# Reading a minibinder's interface with a phage head completion protein

A lone tryptophan is the only aromatic residue at this site on a Stenotrophomonas phage head completion protein. It belongs to a set of strands bearing hydrophobic side chains and arginines, accompanied by loops and a short helix.

Target sequence: MRAGKLRWRLLLQRPEKTRDEYGEESLTFVNVGEVMCGDEPLSLRGTAAVLGVESGSITAPVLRWLTIRHRGDIAEEWQVVRQTGDRAGVPMTVIAVRDGERPDQMNLIARYRRV

The binder has 67 residues and meets the target through two helices and an N-terminal loop.

Starting binder: HIVSEDEIVDRLAEEIQRLFPIERAWRKEVAAARAAGASEGEVRAIRQRFSKDNDMLDAILRALSQQ

Every structure and outcome here is computed, and none comes from a binding measurement. Each trial mutates the parent sequence, meaning the best binder so far, and is judged against it.

## Trial 1

Q: What happens when helix 1 changes from R to N at position 11?

A: Computed binding holds steady, and the parent sequence stays. Binder R11 rests against target V53, whereas the shorter asparagine only grazes L51 and V53. The original contact therefore seems to contribute little.

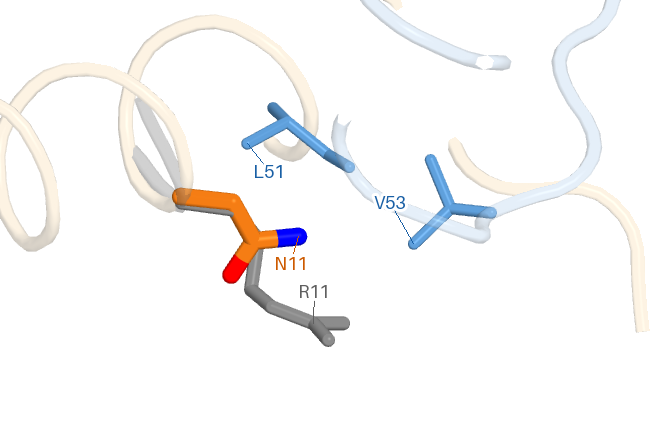
R to N at position 11, with the old side chain gray, the new one orange and target L51 and V53 blue. Each close-up shows one of several predicted models, with close polar atoms joined by dashes; the text goes by what most predictions agree on, which may be fewer bonds.

## Trial 2

Q: How does L to Y at position 12 fare alongside L to I at position 61?

A: The pair underperforms in silico. Binder Y12 keeps target T47 and adds L42 and L63, while position 61 remains marginal. However, binder L64 loses its backbone hydrogen bond with target S43. The bulkier ring may disturb the fit, though neither mutation is tested alone.

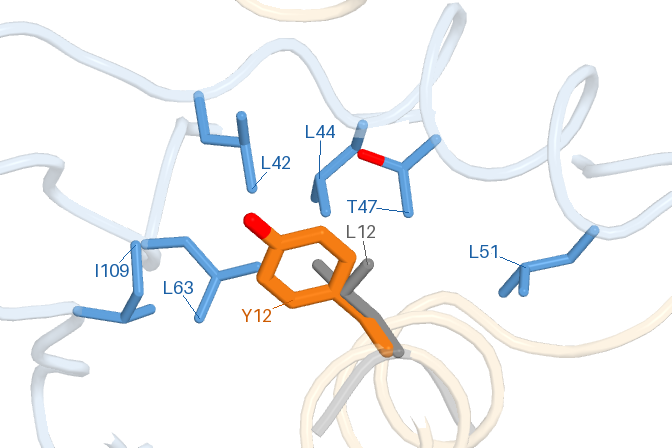
L to Y at position 12, with target residues including L42, T47 and L63.

## Trial 3

Q: What follows from L to A at position 64, in helix 2?

A: Computed binding goes down. Alanine retains the contact with target L42 and the backbone bond with S43, but binder A59 leaves target V50. A methyl group probably fills this hydrophobic spot less well than leucine.

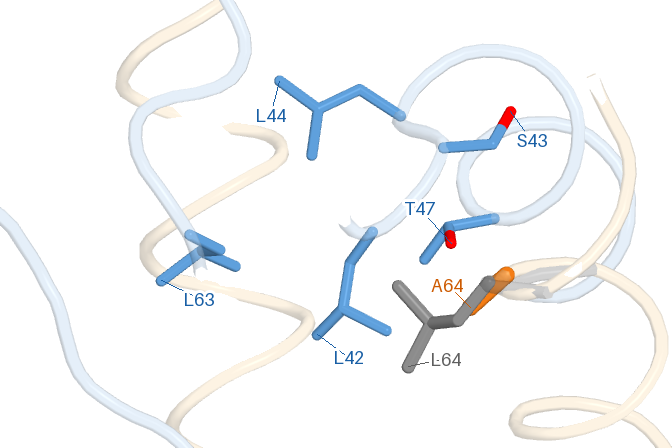
L to A at position 64, near target L42, S43 and T47.

## Trial 4

Q: And next door, A to H at position 63?

A: This is a predicted loss. Histidine keeps alanine's contact with target G46 and also reaches V50. A large, polar ring may be awkward so close to the target's backbone, despite the added contact.

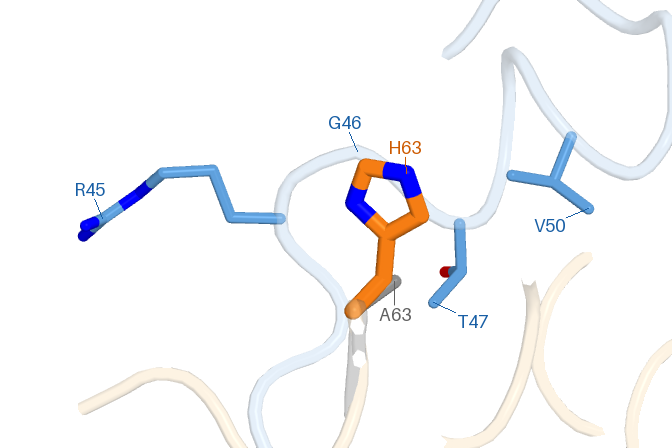
A to H at position 63, beside target G46 and V50.

## Trial 5

Q: What about I to E at position 2 with A to L at position 63?

A: The combination is predicted to be damaging. Binder E2 still lies against target E54 and S55, and the new leucine reaches beyond target G46 to L42, T47 and V50. Elsewhere, binder D10 loses its salt bridge with target R111. Bulk at 63 is again suspect, but the glutamate could also be responsible.

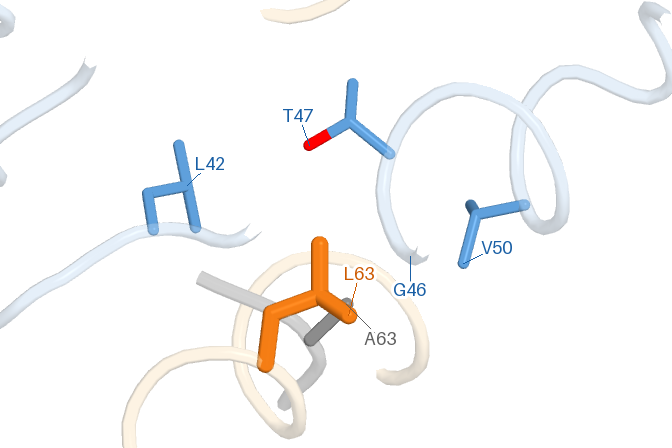
A to L at position 63 near target L42, G46, T47 and V50, with the old binder overlaid on the new pose.

## Trial 6

Q: What does F to Y at position 20, in helix 1, do?

A: It brings a large predicted loss. Binder F20 nestles among target A96, V97, R98 and I109. The added hydroxyl may be hard to accommodate there, but the variant cannot be placed reliably on the target, so this remains conjecture.

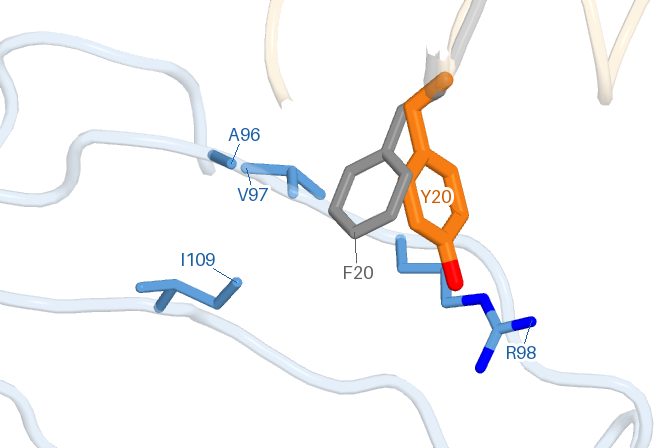
F to Y at position 20, overlaid on the earlier design's pose beside target A96, V97, R98 and I109.

## Trial 7

Q: How does helix 1 respond to I to L at position 8?

A: Computed binding goes up, and this becomes the parent sequence. The side chain trades target S55 for A48 on the short helix, while binder L12 gains target L51 and binder E5 hydrogen-bonds to the target's T59 backbone. Leucine's branching plausibly suits this hydrophobic surface better.

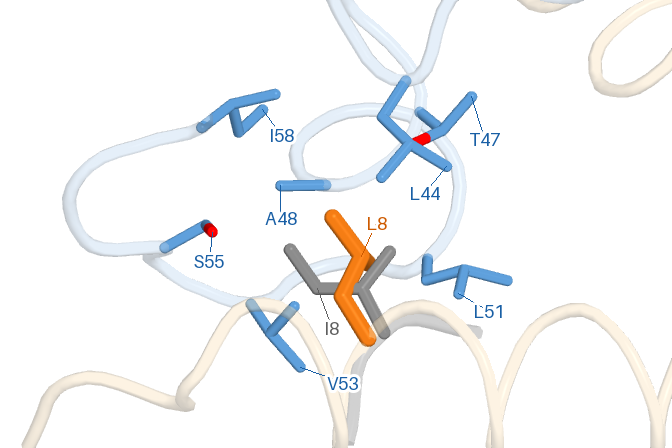
I to L at position 8, with target residues including A48, L51 and S55.

## Trial 8

Q: What comes of V to W at position 3 plus F to S at position 20?

A: The variant underperforms badly in silico. Binder W3 preserves the loop's backbone bonds with target E54 and G56, but binder S20 hardly reaches the strand that phenylalanine covers. Losing the ring is the likelier cause, although the two mutations are not separated.

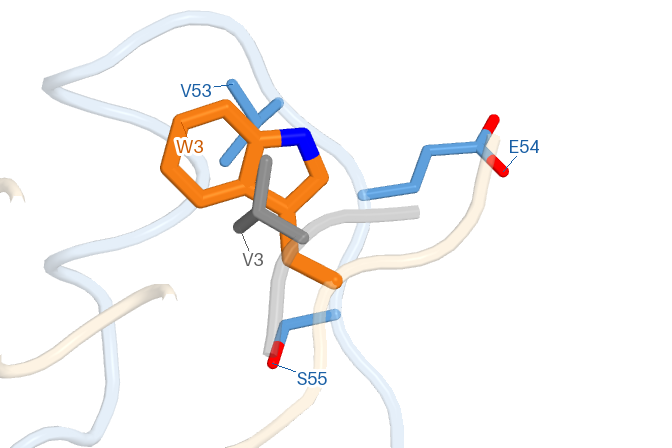
V to W at position 3, alongside target V53, E54 and S55.

## Trial 9

Q: What is the effect of D to E at position 6, early in helix 1?

A: It is predicted to be tolerated, with the parent sequence unchanged. Binder D6 forms a salt bridge with target R114, while glutamate merely brushes R111. That bridge appears dispensable.

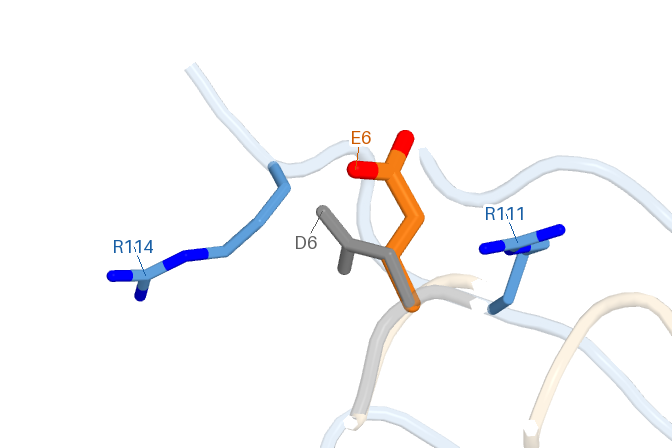
D to E at position 6, near target R111 and R114.

## Trial 10

Q: How does N to L at position 54, in helix 2, turn out?

A: It yields a predicted gain and is carried forward. Neither side chain touches the target consistently, so direct contacts offer no explanation. Leucine favors helices more than asparagine does and may steady the binder, whose L61 now meets target W65.

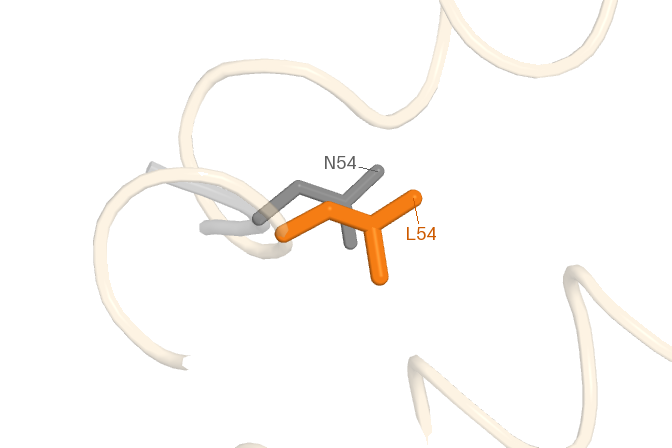
N to L at position 54, with no target residue near enough to show.

## Trial 11

Q: What about M to I at position 56, on the same helix?

A: Computed binding is essentially unchanged, and the mutation is not kept. Both hydrophobic side chains only skim target V50, suggesting a peripheral position.

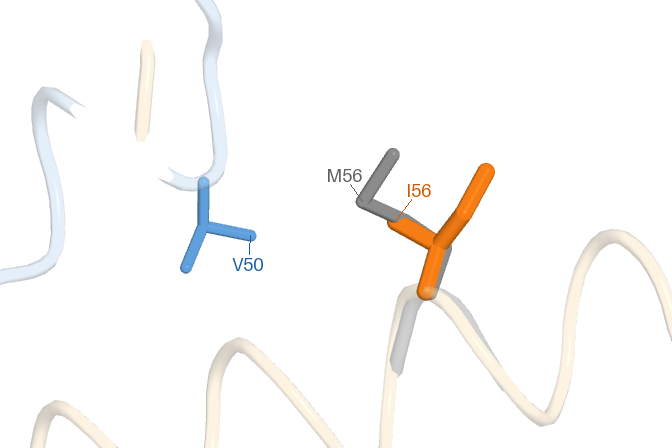
M to I at position 56, near target V50.

## Trial 12

Q: What happens with D to V at position 6?

A: The variant ties in silico, so the parent sequence stands. Valine still touches target R114 but cannot form aspartate's salt bridges with R111 and R114. Such bridges may barely repay the cost of shedding water.

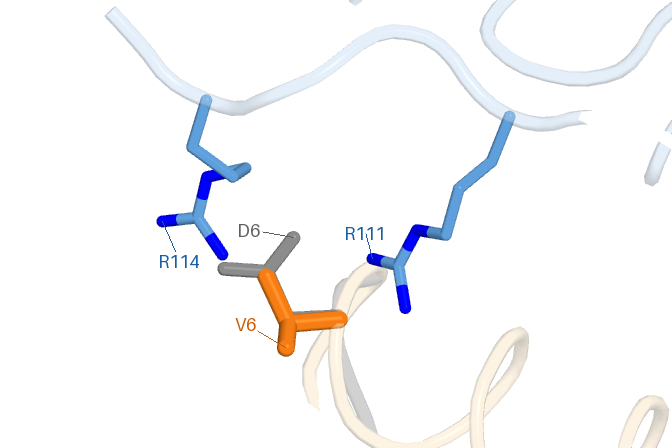
D to V at position 6, beside target R111 and R114.

## Trial 13

Q: How does the N-terminal loop take V to E at position 3?

A: The mutation is predicted to be tolerated but is not adopted. Position 3 lets go of target residues V53 through G56. Binder I2 takes over the contact with V53 and the backbone bond with E54, which may compensate.

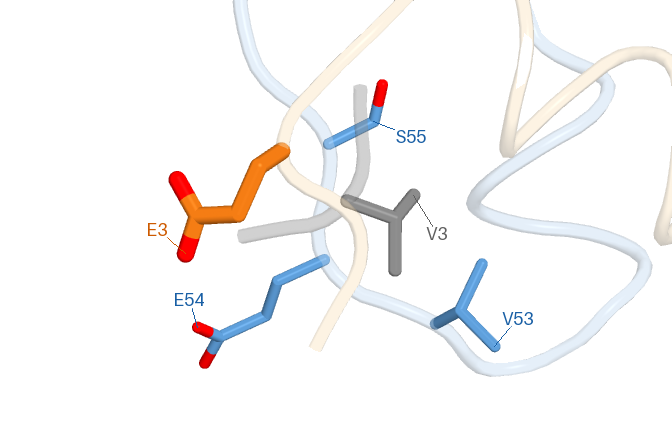
V to E at position 3, with target V53, E54 and S55.

## Trial 14

Q: What results from V to L at position 3 with I to L at position 16?

A: The pair outperforms the parent sequence in silico, and both mutations are kept. Binder L3 retains target V53 and the backbone bonds, adding a hydrogen bond from its backbone to target S55. Binder L16 keeps target A96 but releases I109. Binder L8 and I60 gain target L44 and L51, respectively, hinting at closer hydrophobic packing that cannot be credited to either mutation alone.

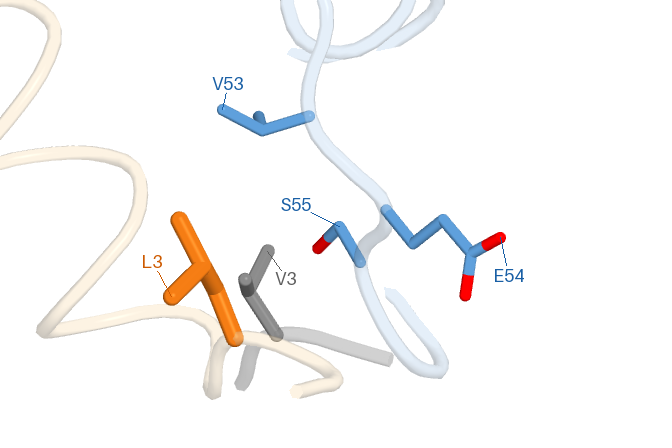
V to L at position 3, next to target V53, E54 and S55.

## Trial 15

Q: Where does D to Q at position 6 lead?

A: Computed binding stays level, and aspartate remains. Glutamine replaces the salt bridges to target R111 and R114 with a hydrogen bond to R111, again suggesting that charge is optional here.

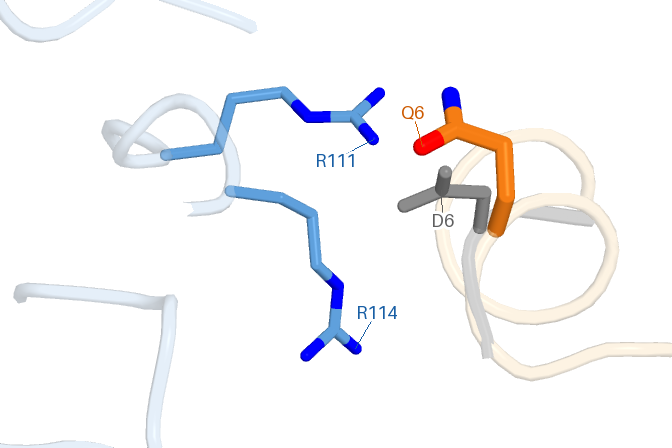
D to Q at position 6, with target R111 and R114.

## Trial 16

Q: How does A to M at position 13, in helix 1, fare?

A: It is predicted to be damaging. Both residues sit against target I95, so the contacts leave the result unexplained. There may simply be too little room for methionine.

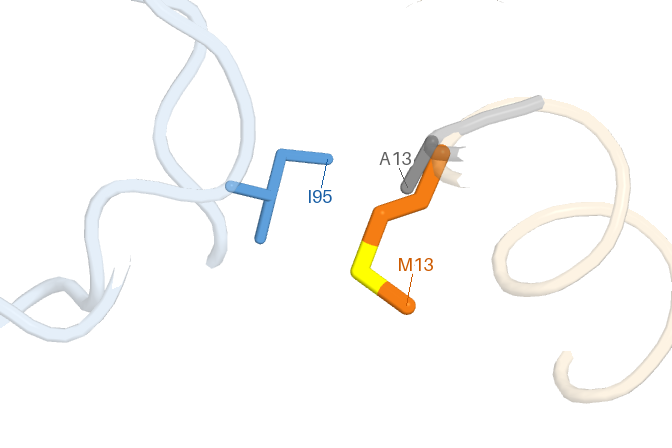
A to M at position 13, beside target I95.

## Trial 17

Q: What about F to W at position 20 together with L to F at position 64?

A: Computed binding goes down sharply. Both new rings reach target W65, and binder F64 trades target T47 for I109. Meanwhile, binder E5 loses a hydrogen bond to target T59, and binder L12 leaves target L51. Either larger residue, or both, may push the helices out of place.

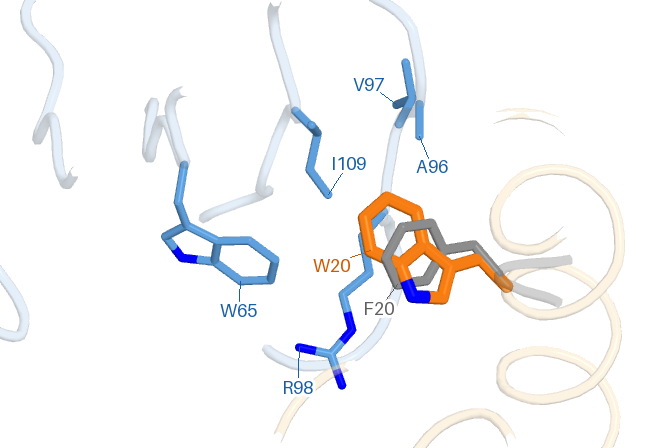
F to W at position 20, among target W65, A96, V97, R98 and I109.

## Trial 18

Q: What does L to D at position 64 do?

A: The predicted loss is large. Aspartate forms a salt bridge with target R2 and still touches L42, but gives up T47 and the backbone-to-backbone pairing with S43, though a hydrogen bond to that residue remains. Placing a charge in this hydrophobic spot probably costs more than the bridge returns.

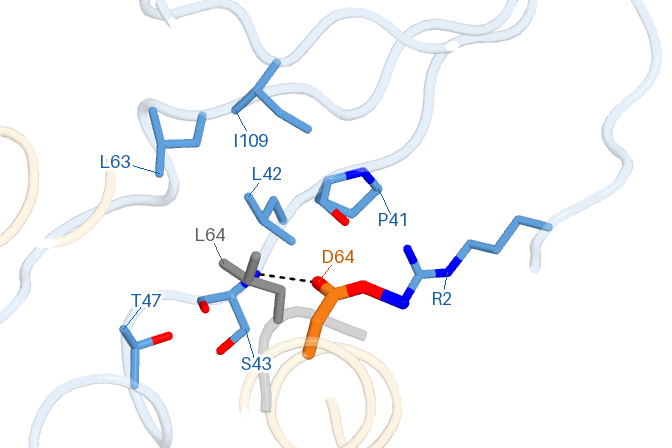
L to D at position 64, with target residues including R2, L42, S43 and T47.

## What this target wants from a binder

The best design comes from trial 14 and far outperforms the start in silico. It carries new leucines at positions 3, 8, 16 and 54.

Final binder: HILSEDELVDRLAEELQRLFPIERAWRKEVAAARAAGASEGEVRAIRQRFSKDLDMLDAILRALSQQ

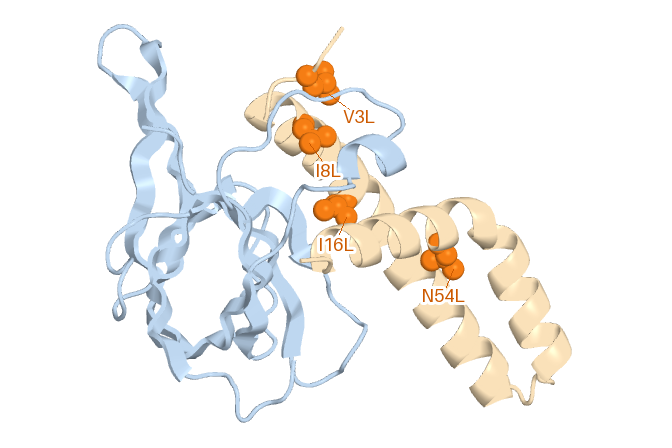
The final complex, with the target pale blue, the binder pale orange and side chains that differ from the start as orange spheres.

The predictions favor hydrophobic side chains of closely matched size. Binder position 20 prefers phenylalanine against target A96, V97, R98 and I109, and position 64 prefers leucine against target L42 and T47. Leucine is also predicted to be advantageous at binder position 8, beside target L44 and A48, at 3 and 16 as a pair, and at 54, away from the interface. Alanine is the favored choice at 13 and 63.

There is more freedom at binder positions 6, 11 and 56, where the mutations tried leave computed binding about the same. The predictions argue against tyrosine at 20 and against alanine or aspartate at 64. Paired mutations also cast doubt on serine at 20 and on larger aromatic residues at 12, 20 and 64. On this target, added contacts or salt bridges do not by themselves mean a predicted gain.